The binder, a nanobody, covered a patch of helices, strands and a short connecting loop on an MBL fold metallo-hydrolase from Paenibacillaceae. Structures and binding outcomes alike were computed, not measured. Numbering runs sequentially along each chain and follows no antibody scheme.

Target sequence: MQLYAVKFGESPFQSKYVFRDASVNEPMRIPWSYYVARYRGKNILFDVGFRDPPTAEKWGIELIDVEPEVASVVDLSSIDTVFITHSHFDHIDNIDRFPGAQIIIGHDEYEHALQNASLSVRERLLQSNVLTVKEAELFLDTFRFEVVGGHTVGSSVVYFQHDGANYAITGDECYVAENLTARRPIGVFFNTEKNEAFLKKAHGIGVIPLPFHDSGIFQTYKKVTENMVQII

Starting nanobody: EVQLVESGGGLVQAGGSLRLSCAASGFTVSTYLMTWYRQAPGKEREWVAAILEDGLIVYADSVKGRFTISRDNSKNTVYLQMNSLKPEDTAVYYCNVLVRRTRYSRESYWGQGTQVTVSS

This is the structural model for those sequences.
């Protein structure tokens, strides 16, 4: 397995969105990320980011054109599988760029996205190569896609084991590793009790979190390009 | 054998109404995701309305409030009621079904289409 984190943007952010229990709202700076894997001859994405400049301006996101960097480690024209953790714009909005990939998304998130997402996302989700997961499903004998429903109605995580360690690609069930390591619930949620249950369970089995908004990912792991690190 | 046959198209004046029918055979219409699509001359095919197996209904923004998708299980038929028609609604309308063959795969089946023409 080869696994990379990709930083496609940066922005200011506020600690109250990261931690529900934040007593003081402090400014912070976060990356905007997704994950790329090569495994058993398959090219895999974990979320897909977005590209719309008006949306980036609205949210104060400094977008980075990461496509040349990602293309150095994977053939983007031959993505086999895309796991979608949830349907917020920064995770799902580029799925139209992968018409040949099988999309995997939580069932309740799929239905929510069909009602609320952009036209291009809704169009893509109506195609034959979309699979919905109600609770949990194992893919490629290794990736356990599991619906949590904390951050959004069908927000999901992807568990896998590597060299005896348990990992979770968390979507926004963690904004940062500290959500899990200190069991601090996220500040933006659909159902905080489900997020808390996930954090308790994942903490109890020693899960290494792979969140999508933690600068520590890009500081801890081996740099491959300016905006990419290798996790595995 | 999965088959879909659309009917009910025709010529109508702007502001008028039509009801399209999609008669299905080889499967039960309540079992799978069914979608109405349309294709105007020189344009790509676009989705219009869908009804999911659990009964959830979704519409494209351009038709929301004017079009209604429904199904009649006794006739194994899906309908598209089109009200307040506009010249922009002029297209060939297609019925689609996604048949689940395994828990990992779905197959797409299309009807032959029915022409809707809205005159100004």
């Amino acid at each position: 397995m080869q696994l990379y984190a990709v930083k496609f943007g940066e922005s200011p952010f506020q600690s109250k969105y990261v931690f529900r229990d934040a007593s003081v709202n402090e400014p912070m700076r976060i990356p905007w990320s997704y994950y790329v894997a090569r495994y058993r001859g398959k090219n895999i994405l974990f979320d897909v980011g977005f590209r719309d400049p008006p949306t980036a301006e609205k949210w104060g996101i400094e977008l980075i054109d990461v496509e040349p960097e990602v293309a150095s480690v994977v053939d983007l024209s031959s993505i086999d599988t895309v796991f979608i953790t949830h349907s917020h714009f920064d995770h799902i909005d580029n799925i139209d760029r992968f018409p040949g990939a099988q999309i995997i998304i939580g069932h309740d998130e799929y239905e929510h996205a069909l009602q609320n997402a952009s036209l291009s996302v809704r169009e893509r989700l109506l195609q034959s190569n979309v699979l919905t997961v109600k609770e949990a499903e194992l893919f490629l004998d290794t990736f356990r896609f599991e619906v949590v429903g904390g951050h959004t109605v069908g927000s999901s995580v992807v568990y896998f084991q590597h060299d005896g360690a348990n990992y979770a690609i968390t979507g926004d069930e963690c904004y940062v590793a500290e959500n899990l390591t200190a069991r601090r619930p996220i500040g933006v949620f659909f159902n905080t009790e489900k997020n808390e249950a996930f954090l308790k369970k994942a903490h109890g089995i020693g899960v290494i979190p792979l969140p999508f908004h933690d600068s520590g990912i890009f500081q801890t792991y081996k740099k491959v390009t300016e905006n990419m690190v290798q996790i595995i | 054998e999965v088959q879909l046959v659309e009917s009910g198209g025709g010529l109508v004046q702007a502001g008028g109404s039509l009801r399209l029918s999609c008669a299905a055979s080889g499967f039960t219409v309540s079992t799978y995701l069914m979608t109405w699509y349309r294709q105007a001359p020189g344009k790509e095919r676009e989705w219009v309305a869908a009804i999911l197996e659990d009964g959830l209904i979704v519409y494209a923004d351009s038709v929301k409030g004017r079009f209604t998708i429904s199904r009649d299980n006794s006739k194994n038929t899906v309908y598209l009621q089109m009200n307040s028609l506009k010249p922009e609604d002029t297209a060939v309308y297609y019925c689609n079904v996604l048949v689940r063959r395994t828990r990992y795969s779905r197959e797409s089946y299309w009807g032959q289409g029915t022409q809707v023409t809205v005159s100004s």

At the start, the binder's framework residue Trp47 lay against target Leu119, Arg122, Glu123 and Leu126, and binder Asp61 formed a salt bridge with target Arg122. CDR2 faced the helix bearing target Glu111, Leu114 and Gln115, while CDR3 reached the loop and strands. Each variant was made from the best design so far, called the parent.

## Variant 1: Leu52Val

Binder Leu52, in CDR2, rested against target Glu111 and Leu114. Predicted engagement of the target intensified with Leu52Val, and this variant became the parent.

Val52 only grazed target Tyr110, Glu111 and Leu114. Binder Asp54 gained a hydrogen bond to target His107 and binder Arg103 settled against target Glu137, while the backbone of binder Tyr59 lost its hydrogen bond to target Arg122. The shorter side chain may have let CDR2 sit more comfortably on the helix.

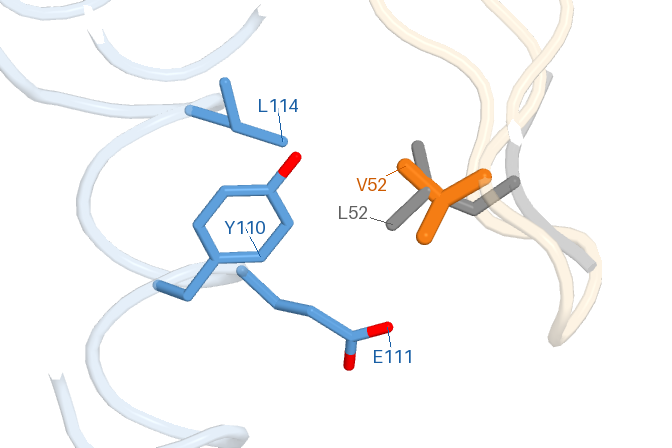
Leu52Val, with the old side chain in gray, the new one in orange, and target Tyr110, Glu111 and Leu114 in blue. Throughout, dashed lines are the polar contacts of just the one model drawn; the text follows the consensus of the predictions, so the two can differ.

## Variant 2: Val58Leu and Tyr104Thr

Binder Val58 touched target Leu114. In CDR3, Tyr104 lay on target Leu131 and Phe139 and hydrogen-bonded to Glu137 and, through its own backbone, to Gln102. It would seem that these changes left predicted affinity far lower, and the parent was kept.

No reliable pose emerged. Threonine probably could not span the surface that the aromatic ring had covered, and leucine may have crowded the helix, but the effects could not be separated.

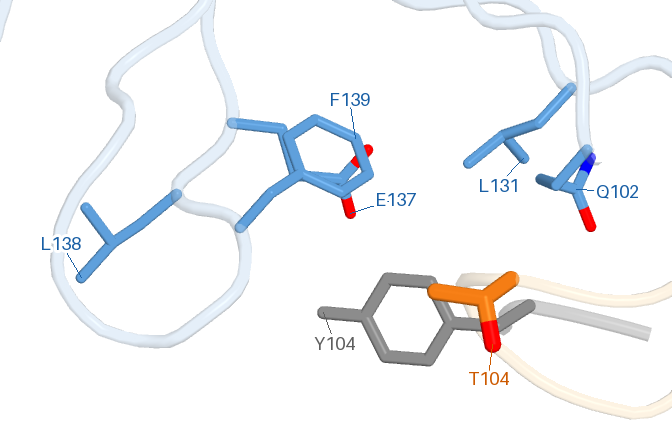
Tyr104Thr beside target Gln102, Leu131, Glu137 and Phe139.

## Variant 3: Tyr59Met and Arg103Ser

Binder Tyr59 brushed target Arg122, and binder Arg103 lay against target Glu137 in a salt bridge. The predicted consequence was greatly weakened binding, so neither change was retained.

The nanobody could not be placed with confidence. Loss of the charge pair was a plausible cause, although this variant alone could not exclude a cost from Tyr59Met.

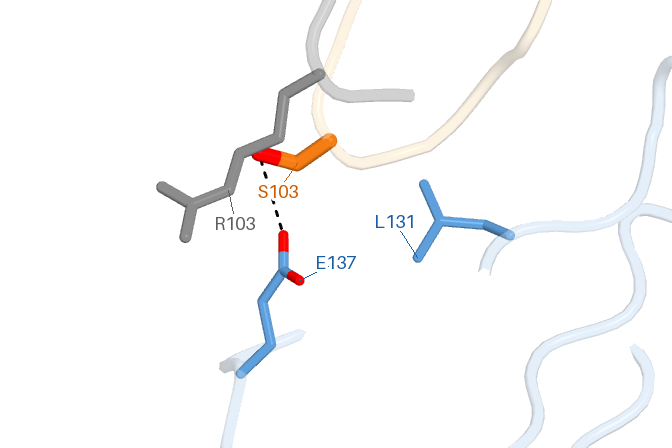
Arg103Ser with target Leu131 and Glu137.

## Variant 4: Asp54Leu and Arg106Gly

Binder Asp54 hydrogen-bonded to target His107 but sat near the like charge of Glu111. Binder Arg106 leaned on target Ser128 and hydrogen-bonded to the backbone of Val130. Modelled engagement waned sharply, and the parent stood.

There was no dependable structure to inspect. Leucine removed the charge repulsion but offered nothing polar, and glycine had no side chain to reach the target backbone. Either could have contributed.

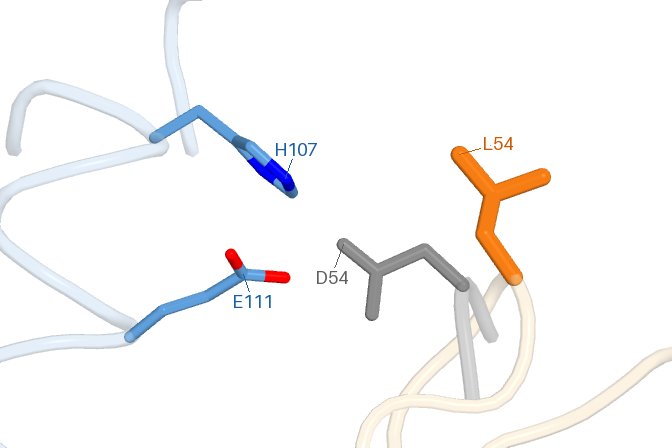
Asp54Leu near target His107 and Glu111.

## Variant 5: Arg100Val and Arg106Trp

Binder Arg100 made only glancing contact with target Leu131, whereas binder Arg106 met target Ser128 and the Val130 backbone. The pair appeared to leave computed affinity much lower and was dropped.

The binding mode was uncertain. A rigid indole may have been a poor substitute for a flexible, charged hydrogen-bond donor at position 106, though the share due to Arg100Val was unknown.

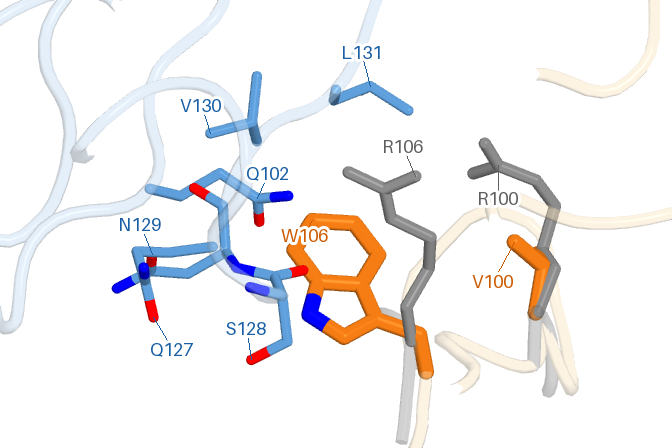
Arg106Trp and Arg100Val, with the variant laid onto the parent's pose, beside target Gln102 and Gln127 through Leu131.

## Variant 6: Arg100Trp and Arg106Gly

The same binder arginines were changed, Arg100 at the edge of target Leu131 and Arg106 at target Ser128 and Val130. The computed consequence was severely weakened binding, and the parent remained.

No trustworthy pose was found. Variants 4 to 6 all removed Arg106, which suggested that its hold on the target backbone mattered, but each also carried a second change.

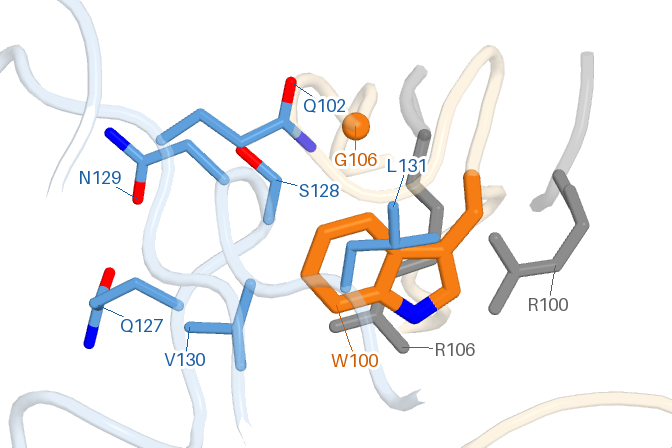
Arg100Trp and Arg106Gly, superimposed on the parent's pose, with target Gln102 and Gln127 through Leu131.

## Variant 7: Arg103Ser

Binder Arg103, the salt-bridge partner of target Glu137, was changed alone. Predicted engagement fell steeply, and the change was discarded.

The complex had no well-defined arrangement. Arg103Ser was therefore sufficient for a loss like that of variant 3, probably because short, neutral serine could neither reach the carboxylate nor balance its charge.

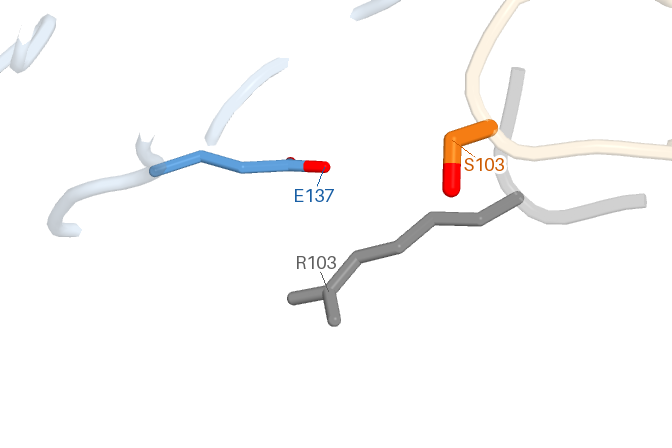
Arg103Ser opposite target Glu137.

## Variant 8: Leu33Tyr

Binder Leu33, in CDR1, made a hydrophobic contact with target Leu126. It would seem that Leu33Tyr left expected affinity far lower, so leucine stayed.

Tyr33 could not be assigned reliable contacts. Its larger ring and polar hydroxyl may have fitted poorly where the leucines had met.

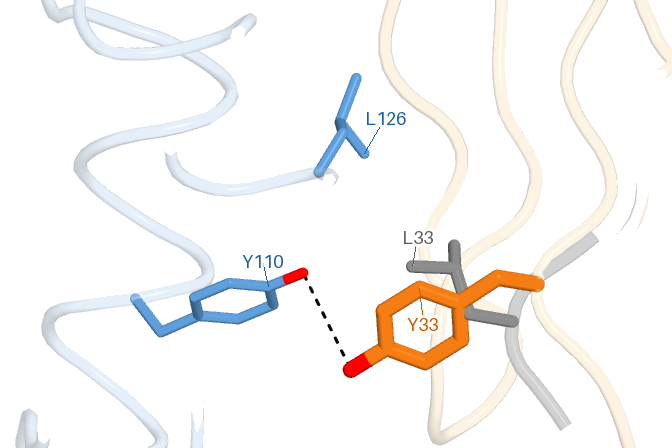
Leu33Tyr with target Tyr110 and Leu126.

## Variant 9: Arg103Asn and Arg106Gln

Binder Arg103 paired with target Glu137, and binder Arg106 contacted target Ser128 and the Val130 backbone. The predicted consequence was roughly preserved binding, and the parent was not replaced.

The pose, however, was different. Asn103 touched target Ala177 and Thr181, hydrogen-bonding to the latter, while Gln106 bonded to the backbone of target Gly206 and lay against Ile208. The amides had found other partners, so the result did not show that the arginines were dispensable at the original site.

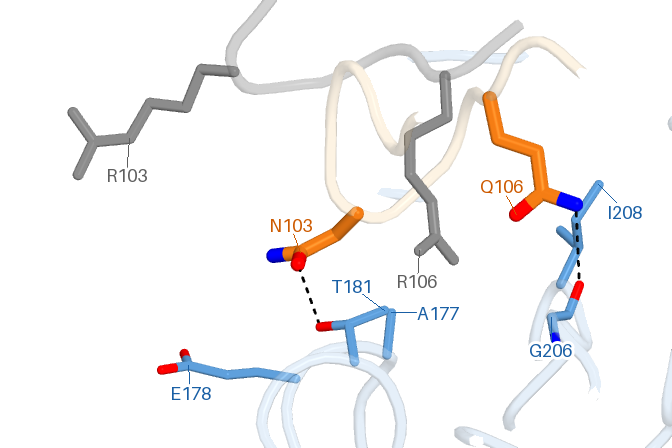
Arg103Asn and Arg106Gln, with the parent laid onto the new pose, near target Ala177, Thr181, Gly206 and Ile208.

## Variant 10: Leu56Gly and Tyr104Leu

Binder Leu56 lay across target Glu111 and Gln115. Binder Tyr104 covered target Leu131 and Phe139 and hydrogen-bonded to Gln102 and Glu137. Computed engagement waned greatly, and both changes were set aside.

No convincing placement resulted. Glycine gave up side-chain packing, and leucine lacked tyrosine's ring and hydroxyl. As in variant 2, a need for Tyr104 was plausible but not isolated.

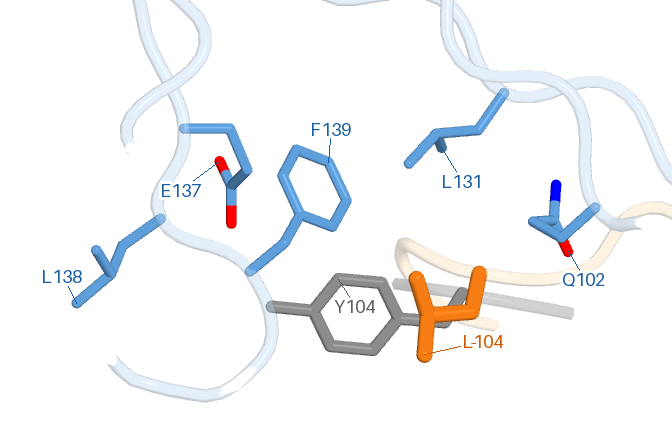
Tyr104Leu among target Gln102, Leu131, Glu137 and Phe139.

## Variant 11: Val58Ile and Arg100Met

Binder Val58 sat on target Leu114, and binder Arg100 skimmed target Leu131. These changes appeared to leave modelled affinity much lower, and the parent was retained.

The pose was unresolved. Added bulk at position 58 may have crowded the helix. Losing the charge of Arg100 might also have mattered, though its faint contact offered little explanation.

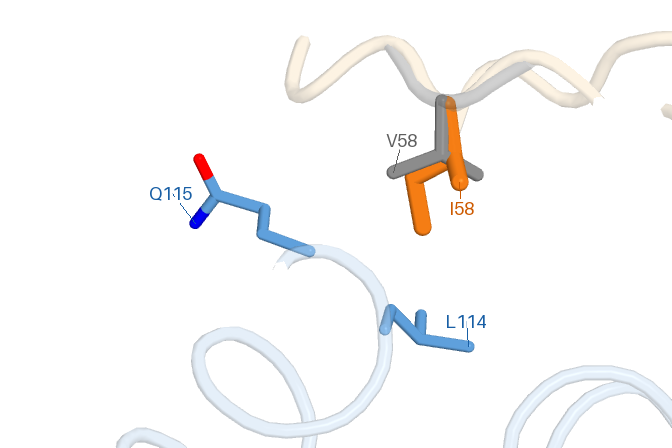
Val58Ile, with the variant placed on the parent's pose, beside target Leu114 and Gln115.

## Variant 12: Asp54Thr and Val58Ala

Binder Asp54 bonded to target His107 close to the negatively charged Glu111, and binder Val58 touched target Leu114. The predicted consequence was greatly strengthened binding, and this variant became the parent.

Thr54 lay against target Glu111 and hydrogen-bonded to it, while Ala58 still reached Leu114. Binder Ala50 now met target Leu126, binder Leu56 met target Leu114, and the backbone of binder Ile57 bonded to target Gln115. A neutral hydroxyl probably turned repulsion into attraction while the smaller alanine let CDR2 draw closer, though this variant could not divide the credit.

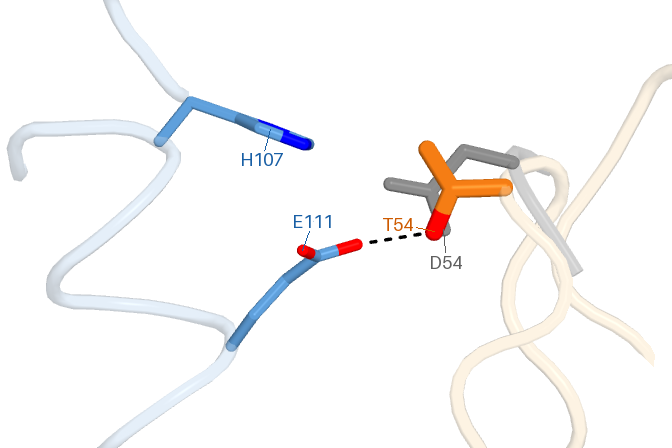
Asp54Thr with target His107 and Glu111.

## Variant 13: Ile57Leu and Arg106Lys

Binder Ile57 bonded through its backbone to target Gln115. In this parent, binder Arg106 rested on target Ser128 and hydrogen-bonded to the backbones of Gln127, Ser128 and Val130. It would seem that the pair left predicted affinity higher, and both changes were carried forward.

Leu57 kept the bond to target Gln115. Lys106 still lay on target Ser128 but bonded only to Val130. The contacts did not explain the gain, although lysine evidently could serve as the flexible, positive donor here.

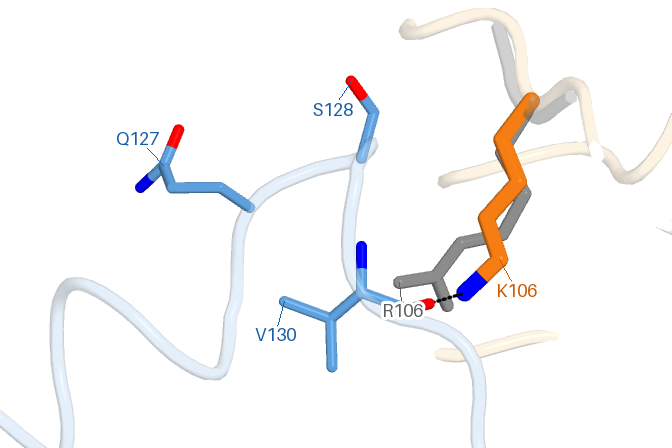
Arg106Lys beside target Gln127, Ser128 and Val130.

## Variant 14: Ala58Val

Binder Ala58, in contact with target Leu114, was returned to valine. The modelled consequence was weakened binding, so alanine stayed.

Val58 still touched target Leu114, but binder Ala50 lost target Leu126, binder Leu56 lost target Leu114, and binder Leu57 lost its backbone bond to target Gln115. These contacts had appeared in variant 12. The lone reversal thus tied them to alanine, whose small size likely let its neighbours reach the target.

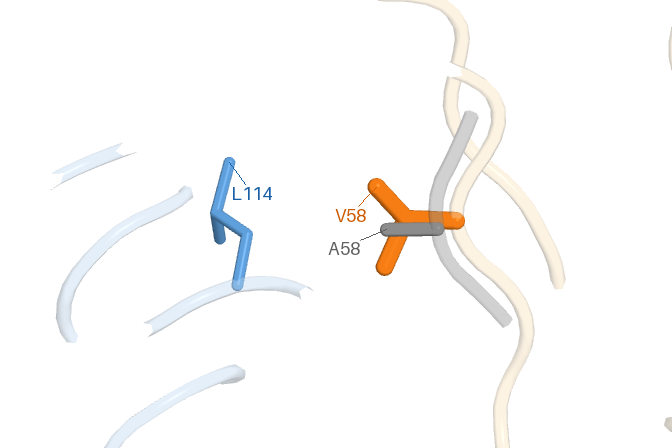
Ala58Val against target Leu114.

## Variant 15: Leu56Tyr and Arg103Phe

Binder Leu56 spanned target Glu111, Leu114 and Gln115. Binder Arg103 lay on target Leu131, bonded to the Thr132 backbone and formed a salt bridge with Glu137. Predicted engagement dropped sharply, and the parent was kept.

No credible pose remained. Phenylalanine could supply neither of arginine's polar interactions, and tyrosine may have been too bulky against the helix. Either could account for the loss.

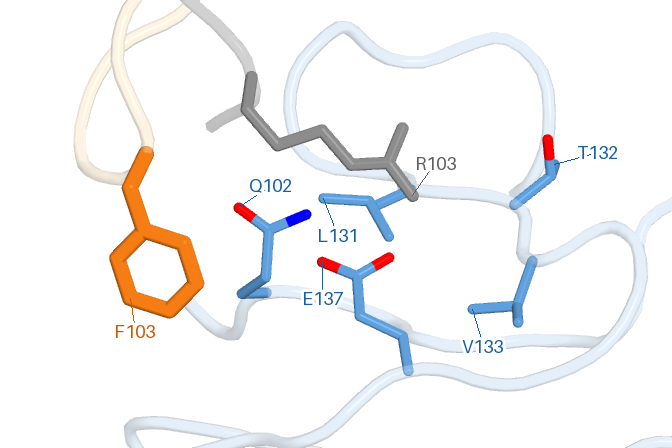
Arg103Phe, with the variant overlaid on the parent's pose, near target Leu131, Thr132 and Glu137.

## The resulting design

Variant 13 was the best overall, carrying Leu52Val, Asp54Thr, Ile57Leu, Val58Ala and Arg106Lys. Its interface was modelled with confidence, and its predicted binding was far better than that of the starting nanobody.

Final sequence: EVQLVESGGGLVQAGGSLRLSCAASGFTVSTYLMTWYRQAPGKEREWVAAIVETGLLAYADSVKGRFTISRDNSKNTVYLQMNSLKPEDTAVYYCNVLVRRTRYSKESYWGQGTQVTVSS

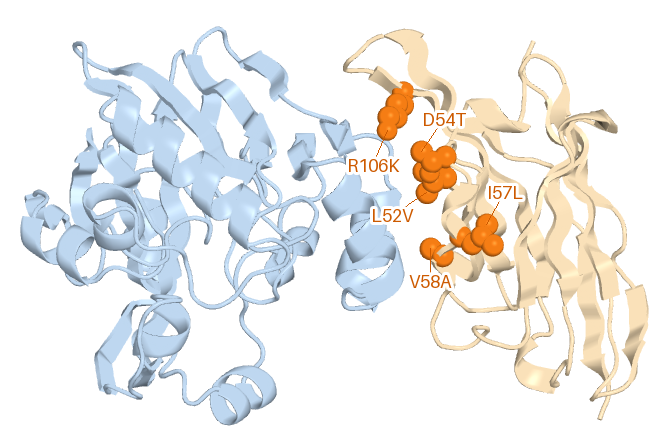
The whole final complex, with the target in pale blue, the binder in pale orange and the side chains that differ from the start as orange spheres.

Against the target's helices, the predictions favored a compact CDR2, with valine at binder position 52 and alanine at 58, each supported by a single change. The best design also offered a neutral hydrogen-bond donor at 54 to target Glu111 and laid Leu56 across that helix. Binder Leu33 was preferred to tyrosine beside target Leu126. Binder Trp47 and Asp61 supplied packing and a salt bridge around target Arg122, but were never varied.

Along the loop and strands, the predictions favored arginine at binder position 103 for target Glu137. On the weaker evidence of paired changes, they also favored tyrosine at 104 over target Leu131 and a long, positive donor at 106 for the backbone of target Val130. They argued against extra bulk at binder positions 33 and 58, against removing the positive charges of CDR3 if this site was to be kept, and, more tentatively, against an acidic side chain facing target Glu111.